Target, a cold shock domain-containing protein from a Thermomicrobiales bacterium: MQRAVAAAPRVDSSTLPVGTGIVDRFDEVKGFGFIRQSAGGSDVFFHQSSVRGVRPRVGDEVEFRLGQGEKGPRGEEVRVLLNNEDYY

Starting nanobody, numbered sequentially along its chain: QVQLVESGGGLVQAGGSLRLSCAASGYTVSSYYHGWYRQAPGKERELVAGIEPGDGDTYYADSVKGRFTISRDNAKNTVYLQMNSLKPEDTAVYYCAAIDLSRDFKSYWGQGTQVTVSS

Here is the predicted structure of the unmutated complex.
């Protein structure tokens, strides 16, 4: 879990804690979704503009930087993990 | 009950500007995420700009960054899209949407307004 610092968070988002999870919801037209964290806790909102690489689908495993927005946990630099699971 | 009415579209020369308005009724604009979306003939609808409820963080498609600005006027219960430095590639029907960011993403859409940019 992210350690709180006494001072303001660093401006470089690349230093945010890394989390993993499963995309539980993603609306491709509207451009946002939710990640169910592997470690538990609240679902993590993400906007499509924070996605890096391929577009996620519901059920995809993702890695992300765990940030905080005013409305709760927020995913930054969301990336579908390359271990692709094509199930037929 | 919930209604969105877009206005401000039209024909404009490349390099010109337009401001789209999305007048809302039946809800308070600061309570919902708002997005401007566009659809050109033969293309899929795409997100152009979004503004979050509350504190109003904004998002932009790469193709419009630096040229378009989404904003909100709570007193007029209206969302705007300021479009500057317009290009022919911006020609599309533009839609305003209000979206509840709860997990079902319930959404309400306007009728769309045509923007045509001539070279």
């Amino acid at each position: 879990m992210q350690r709180a610092v006494a001072a303001a968070p660093r401006v470089d988002s690349s230093t945010l804690p890394v989390g993993t999870g499963i995309v539980d919801r993603f609306d491709e037209v509207k451009g946002f979704g939710f990640i169910r964290q592997s470690a538990g806790g609240s679902d993590v909102f993400f906007h499509q503009s924070s996605v890096r690489g391929v577009r996620p689908r519901v059920g995809d495993e993702v890695e992300f930087r765990l940030g905080q927005g005013e409305k709760g946990p927020r995913g930054e630099e969301v990336r579908v993990l390359l271990n692709n699971e094509d199930y037929y | 009950q919930v209604q969105l009415v877009e206005s401000g579209g039209g024909l404009v020369q490349a390099g010109g500007s337009l401001r789209l308005s999305c007048a809302a009724s039946g809800y308070t604009v600061s309570s919902y995420y708002h997005g401007w979306y566009r659809q050109a003939p033969g293309k899929e609808r795409e997100l152009v700009a979004g503004i979050e409820p509350g504190d109003g963080d904004t998002y932009y498609a790469d193709s419009v960054k630096g040229r378009f600005t989404i904003s909100r006027d709570n007193a007029k219960n209206t969302v705007y899209l300021q479009m500057n430095s317009l290009k022919p590639e911006d020609t599309a029907v533009y839609y305003c949407a209000a979206i509840d960011l709860s997990r079902d993403f319930k959404s309400y859409w306007g009728q769309g307004t045509q923007v045509t940019v001539s070279s």

Every structure and outcome here is computed, and none has been confirmed by experiment.

## Step 1

Is the predicted effect of S31D+D57F on affinity positive, negative, or null?

Result: Positive. In CDR2, D57 has no steady contact, whereas F57 packs against target R74, whose long side chain suits a flat ring. Binder D55 also gains a salt bridge to that arginine. Position 31, in CDR1, stays unengaged, so the phenylalanine is the likelier contributor. This design becomes the reference.

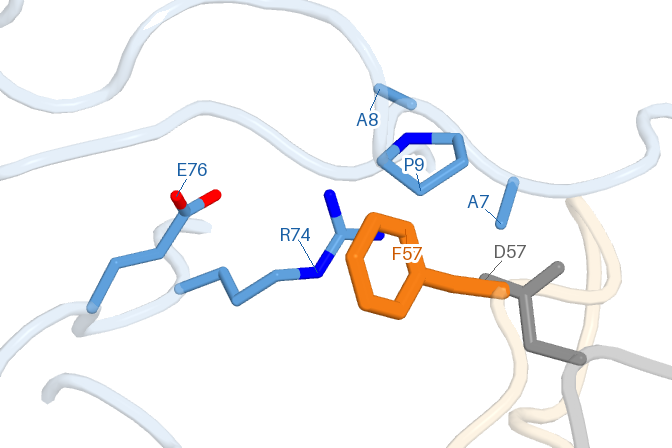
D57F near target R74 and E76, with the old side chain gray, the new one orange and target residues blue. Throughout, dashed lines are the polar contacts of just the one model drawn; the text goes by what most predictions agree on, which may be fewer bonds.

## Step 2

Would L101M+F105M, in CDR3, be a setback for this binder?

Result: No, a predicted advance. M101 keeps the leucine's contact with target F45 but loses F32. M105 gives up target D27 and F34, keeps R25 and F32, and packs on K30 while retaining the backbone hydrogen bond to it. Flexible methionines may fit this surface better, though the contacts do not clearly explain the gain. Both edits join the reference.

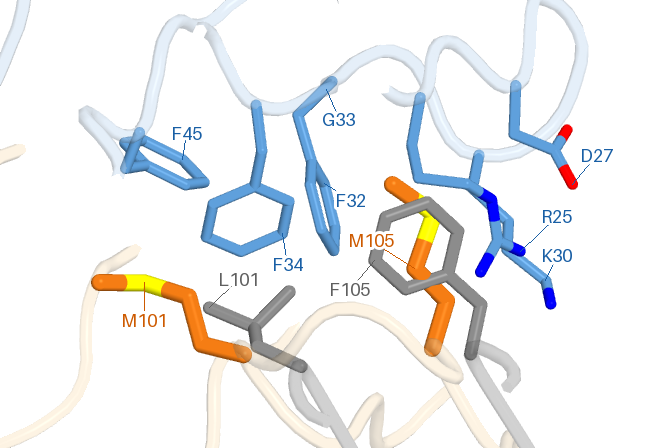
L101M and F105M with target R25, K30, F32 and F45.

## Step 3

How does binding shift, if at all, with D31E+Y33W+Y59W+D104S?

Result: Predicted binding shifts sharply downward. In CDR1, Y33 packs on target F32, F45 and H47 and hydrogen-bonds to H47; W33 loses that bond and F45. In CDR2, W59 leaves target F45 and H47 for S49. The binder moves, perhaps to accommodate the larger rings, and E31's new backbone hydrogen bond with target K71 does not compensate. The reference stands.

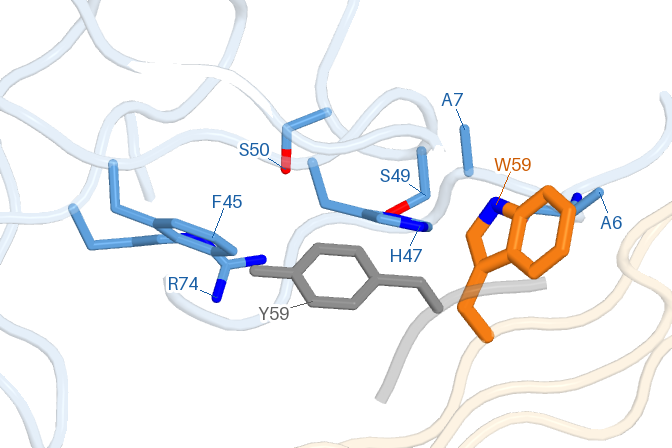
Y59W near target F45, H47 and S49.

## Step 4

Is Y33M+M105L favourable or unfavourable for binding?

Result: Strongly unfavourable in the prediction. No reliable bound arrangement emerges, so new contacts cannot be read. Methionine lacks the ring and hydroxyl that Y33 presents to target H47, and branched leucine may fit less easily beside target K30 and F32. Neither edit is kept.

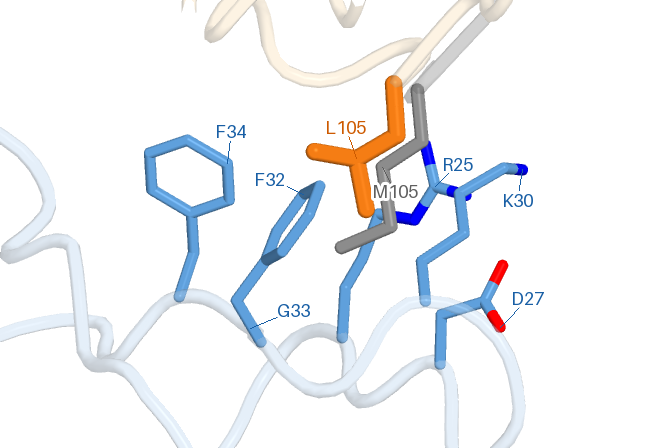
M105L beside target R25, K30 and F32.

## Step 5

How does Y33K+E52W+Y59T+M101W alter the interaction with the target?

Result: The modelled interaction is greatly diminished, with no dependable placement of the binder. The edits remove both tyrosines from target F45 and H47, take away CDR2's E52 salt bridge to target R74, and add bulk at 101. Any of these could be responsible, and all are dropped.

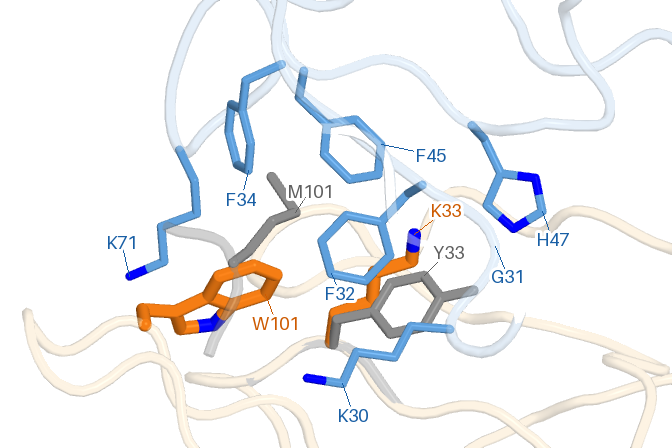
Y33K and M101W, laid onto the earlier design's pose, near target F32, F45 and H47.

## Step 6

What does Y33I+F57R do to binding?

Result: It greatly weakens predicted binding. I33 still packs on target F32 and F45 but loses H47. R57 gains a salt bridge to target E76, yet puts a positive charge beside R74, where the phenylalanine packed. The binder shifts, and the reference is unchanged.

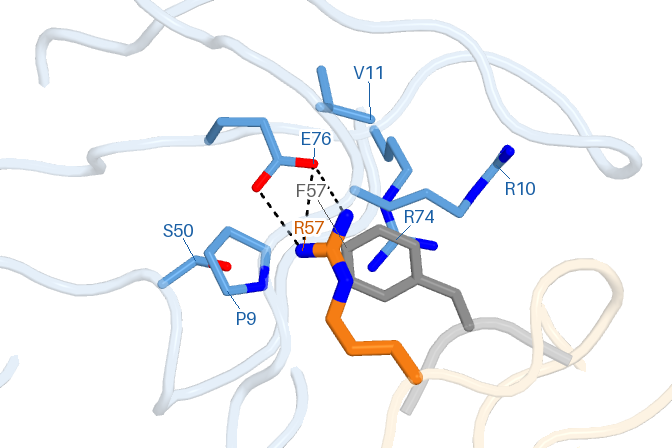
F57R near target R74 and E76.

## Step 7

Does Y59F+S102R have a positive, negative, or null effect on affinity?

Result: Strongly negative, as predicted, and the binding mode becomes uncertain. F59 keeps the ring that lay against target F45 and H47, losing only a hydroxyl. In CDR3, a long, charged arginine replaces a serine that just grazes target F34. The old contacts do not reveal which matters, and both are discarded.

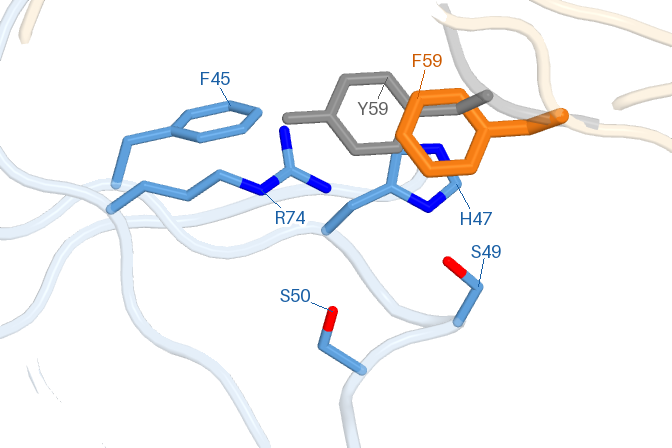
Y59F near target F45, H47 and R74.

## Step 8

Would Y33Q+P53W+Y59V+M105Y set this binder back?

Result: Yes, predicted binding worsens drastically, leaving no trustworthy complex. Both tyrosine rings leave target F45 and H47, while bulky rings replace CDR2's P53, against target K71, and M105, against target F32. Lost packing and crowding are both plausible causes. Nothing carries forward.

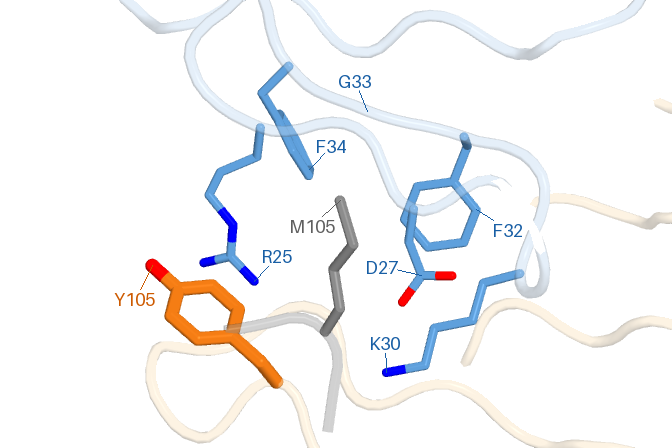
M105Y, laid onto the earlier design's pose, near target R25, K30 and F32.

## Step 9

Which way, if any, does binding move with Y33L+F57V?

Result: Far downward in the prediction, which cannot place the binder with confidence. Leucine cannot reproduce Y33's hydrogen bond to target H47, and valine has less reach than F57 toward target P9, R10 and R74. Hydrophobicity alone seems insufficient for this pair, so the reference stays.

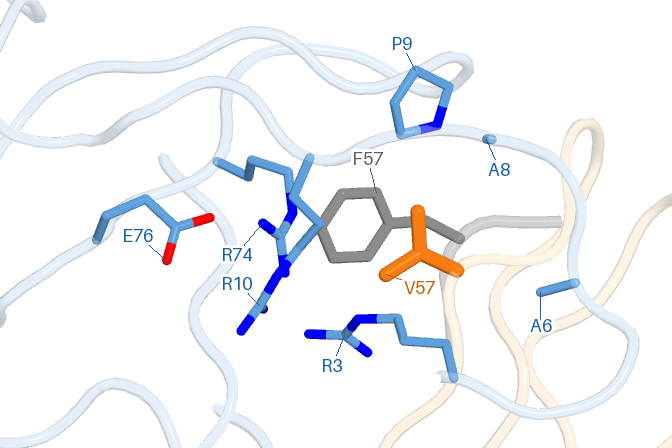
F57V near target P9, R10 and R74.

## Step 10

Is R103K, in CDR3, favourable or unfavourable?

Result: Favourable for predicted binding. Lysine preserves the salt bridges to target D24 and D43. It loses a backbone hydrogen bond to target R25, but packs on R25, F34 and D43 and, in this model, avoids the like charge of R36. Its slimmer tip probably fits this mixed-charge patch better. K103 enters the reference.

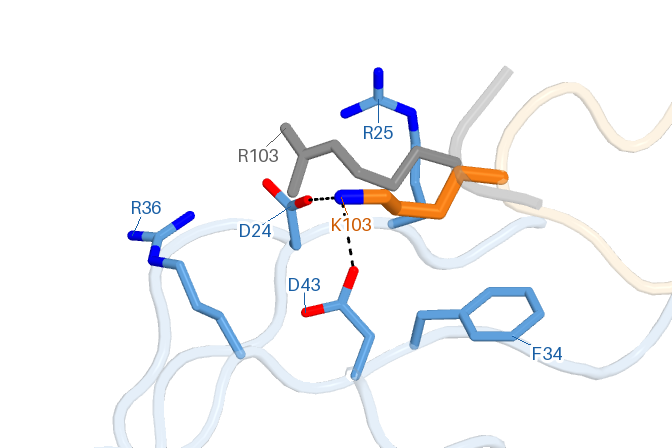
R103K among target D24, F34, R36 and D43.

## Step 11

How does S102T change the interaction?

Result: It leaves the modelled interaction essentially unaltered. Like serine, threonine only brushes target F34, so its extra methyl group apparently finds little to do. The reference keeps serine.

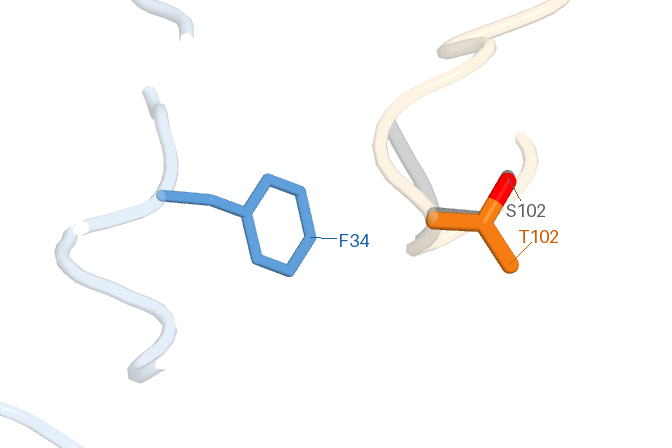
S102T beside target F34.

## Step 12

What happens to binding with D55E+S107A?

Result: Predicted binding weakens. D55 packs on target E70 and makes a backbone hydrogen bond with it despite their like charges; the longer E55 has no steady partner. CDR3 position 107 skims target K30 either way. With contacts gained and lost elsewhere too, the cause is unclear. The pair is set aside.

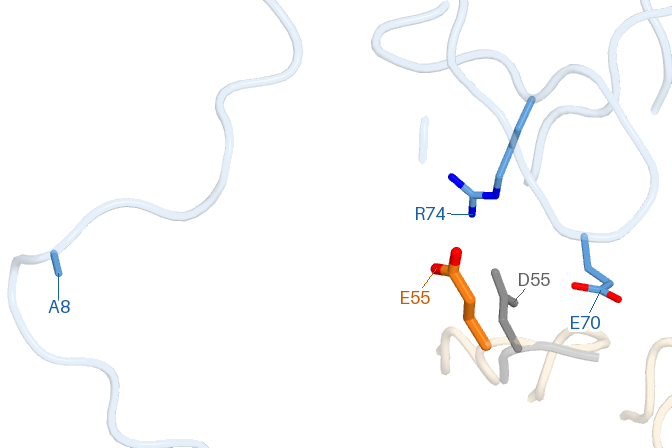
D55E near target A8, E70 and R74.

## Step 13

Is the effect of I51L+G56L+Y59R+S107G positive, negative, or null?

Result: Predicted to be strongly negative. R59 gains a salt bridge to target E76 and a hydrogen bond to S50, but loses F45 and brings like charge to R74, with which Y59 hydrogen-bonds in the reference. That exchange may be costly. The other edited positions make little or no contact, and the binder shifts. None is retained.

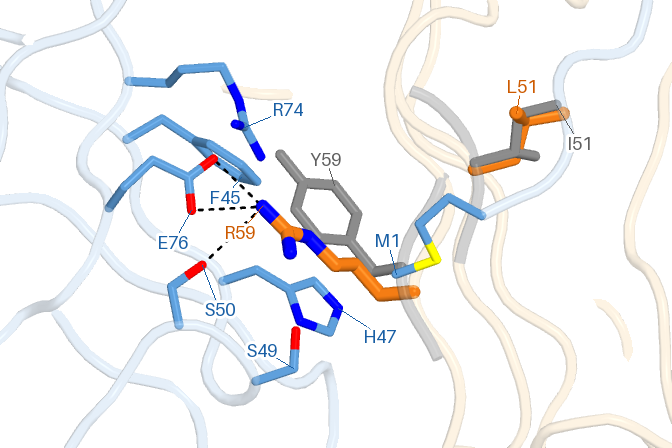
Y59R and I51L with target F45, H47, R74 and E76.

## Step 14

Would K103Y cost this binder ground?

Result: Yes, predicted binding worsens. Tyrosine packs on target D24 and R25 and makes a backbone hydrogen bond with R25, but forfeits both salt bridges. This isolated edit suggests that target D24 and D43 need a positive partner. Lysine stays.

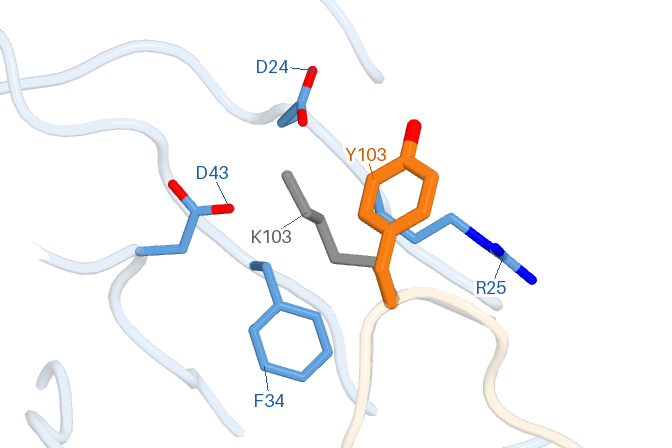
K103Y near target D24, R25 and D43.

## Step 15

Does binding shift with G54R+Y59Q+K103R+S107R?

Result: It falls steeply in the prediction, with no credible docked arrangement. Q59 removes the ring from target F45 and H47, and position 103 reverts to the less favoured arginine. The arginines at 54 in CDR2 and 107 in CDR3 might be repelled by target K71 and K30, respectively. The reference holds.

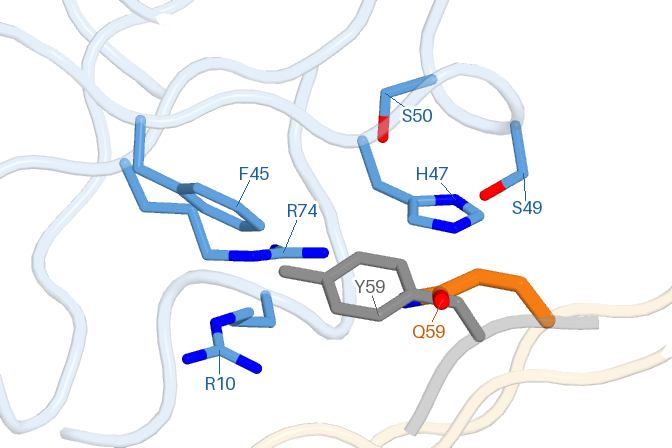
Y59Q near target F45, H47 and R74.

## Step 16

Is F57D+M101L+K103R+M105F favourable or unfavourable for binding?

Result: Very unfavourable, as modelled. All four restore starting residues, undoing earlier gains. D57 forms a salt bridge with target R10 but loses the packing on R74. L101 trades target K71 for F32, F105 still covers F32 and F34, and R103 sits near the like charges of target R25 and R36. The binder shifts, and the reversions are rejected.

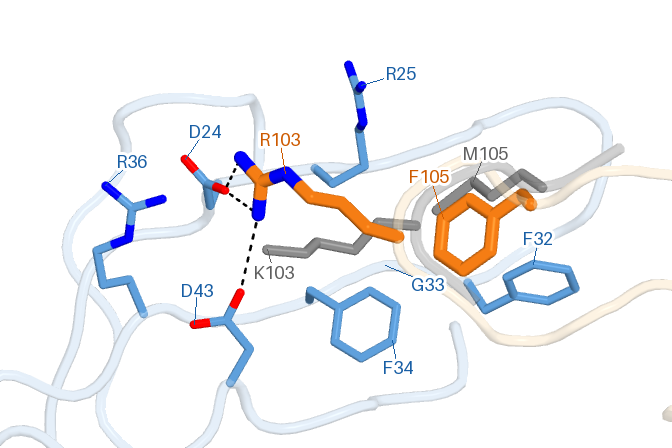
M105F and K103R with target D24, R25, F32, R36 and D43.

## Step 17

How does D55E+T58V+D100A+S102T alter the interaction?

Result: The predicted interaction is enhanced. In CDR2, hydrophobic V58 packs on target V5, where threonine had no steady contact, and E55 leaves the like-charged target E70. CDR3 positions 100 and 102 remain marginal. As the binder shifts, its Y59 gains a hydrogen bond to target Q48. D55E was also part of a losing pair, and no single edit can take the credit. All four enter the reference.

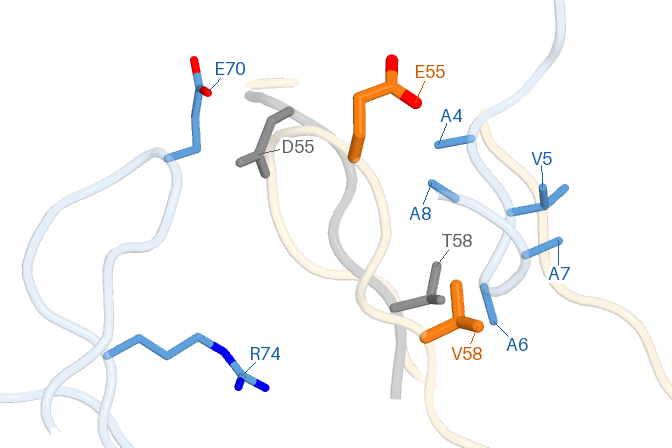
D55E and T58V near target V5, A8 and E70.

## Step 18

What does Y33W+P53A do to binding?

Result: It severely weakens predicted binding. W33 packs on target F32 and H47 but again lacks tyrosine's hydrogen bond, and the smaller A53 loses proline's packing on target E70 and K71. The binder moves, and its F57 loses target R74. The reference is unchanged.

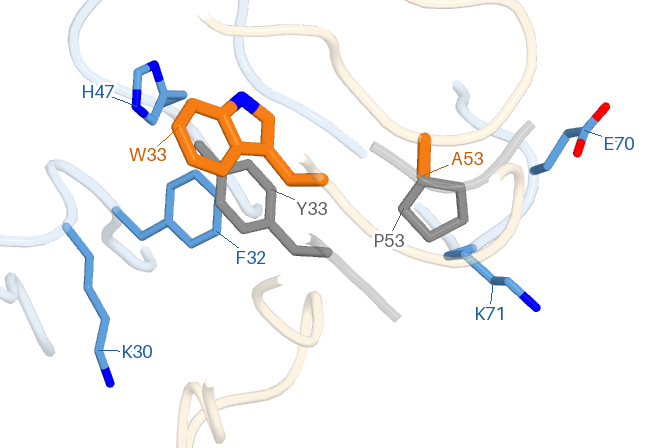
Y33W and P53A with target F32, H47, E70 and K71.

## What the predictions favour

The best design comes from step 17. It carries S31D+D55E+D57F+T58V+D100A+L101M+S102T+R103K+F105M and is predicted to bind far better than the start, with a confidently modelled interface.

Final sequence: QVQLVESGGGLVQAGGSLRLSCAASGYTVSDYYHGWYRQAPGKERELVAGIEPGEGFVYYADSVKGRFTISRDNAKNTVYLQMNSLKPEDTAVYYCAAIAMTKDMKSYWGQGTQVTVSS

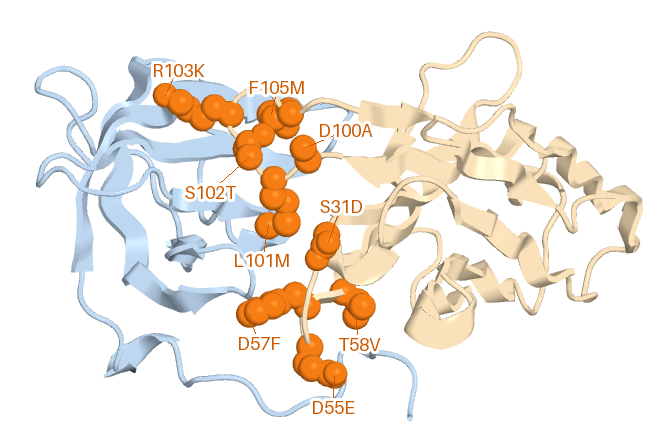
The final complex, with the target pale blue, the binder pale orange and the changed side chains as orange spheres.

The predictions favour covering the target's exposed aromatic strands, at F32, F34, F45 and H47, with binder tyrosines at 33 and 59 and methionines at 101 and 105. Every variant that replaces either tyrosine fares far worse, although each has other edits too. Binder I99 and framework Y37, neither of them varied, hold target K30.

Around that core, the predictions favour lysine at binder 103 for target D24 and D43, even though it ends up near R36. Target R74 is met by an acid at binder 52 and a phenylalanine at 57. Binder P53 packs on the target's E70–K71 loop, and V58 on target V5.

The changes to avoid are removing the charge at 103 and, on the evidence of combined edits, losing either tyrosine, enlarging it to tryptophan, or placing arginine beside target R74.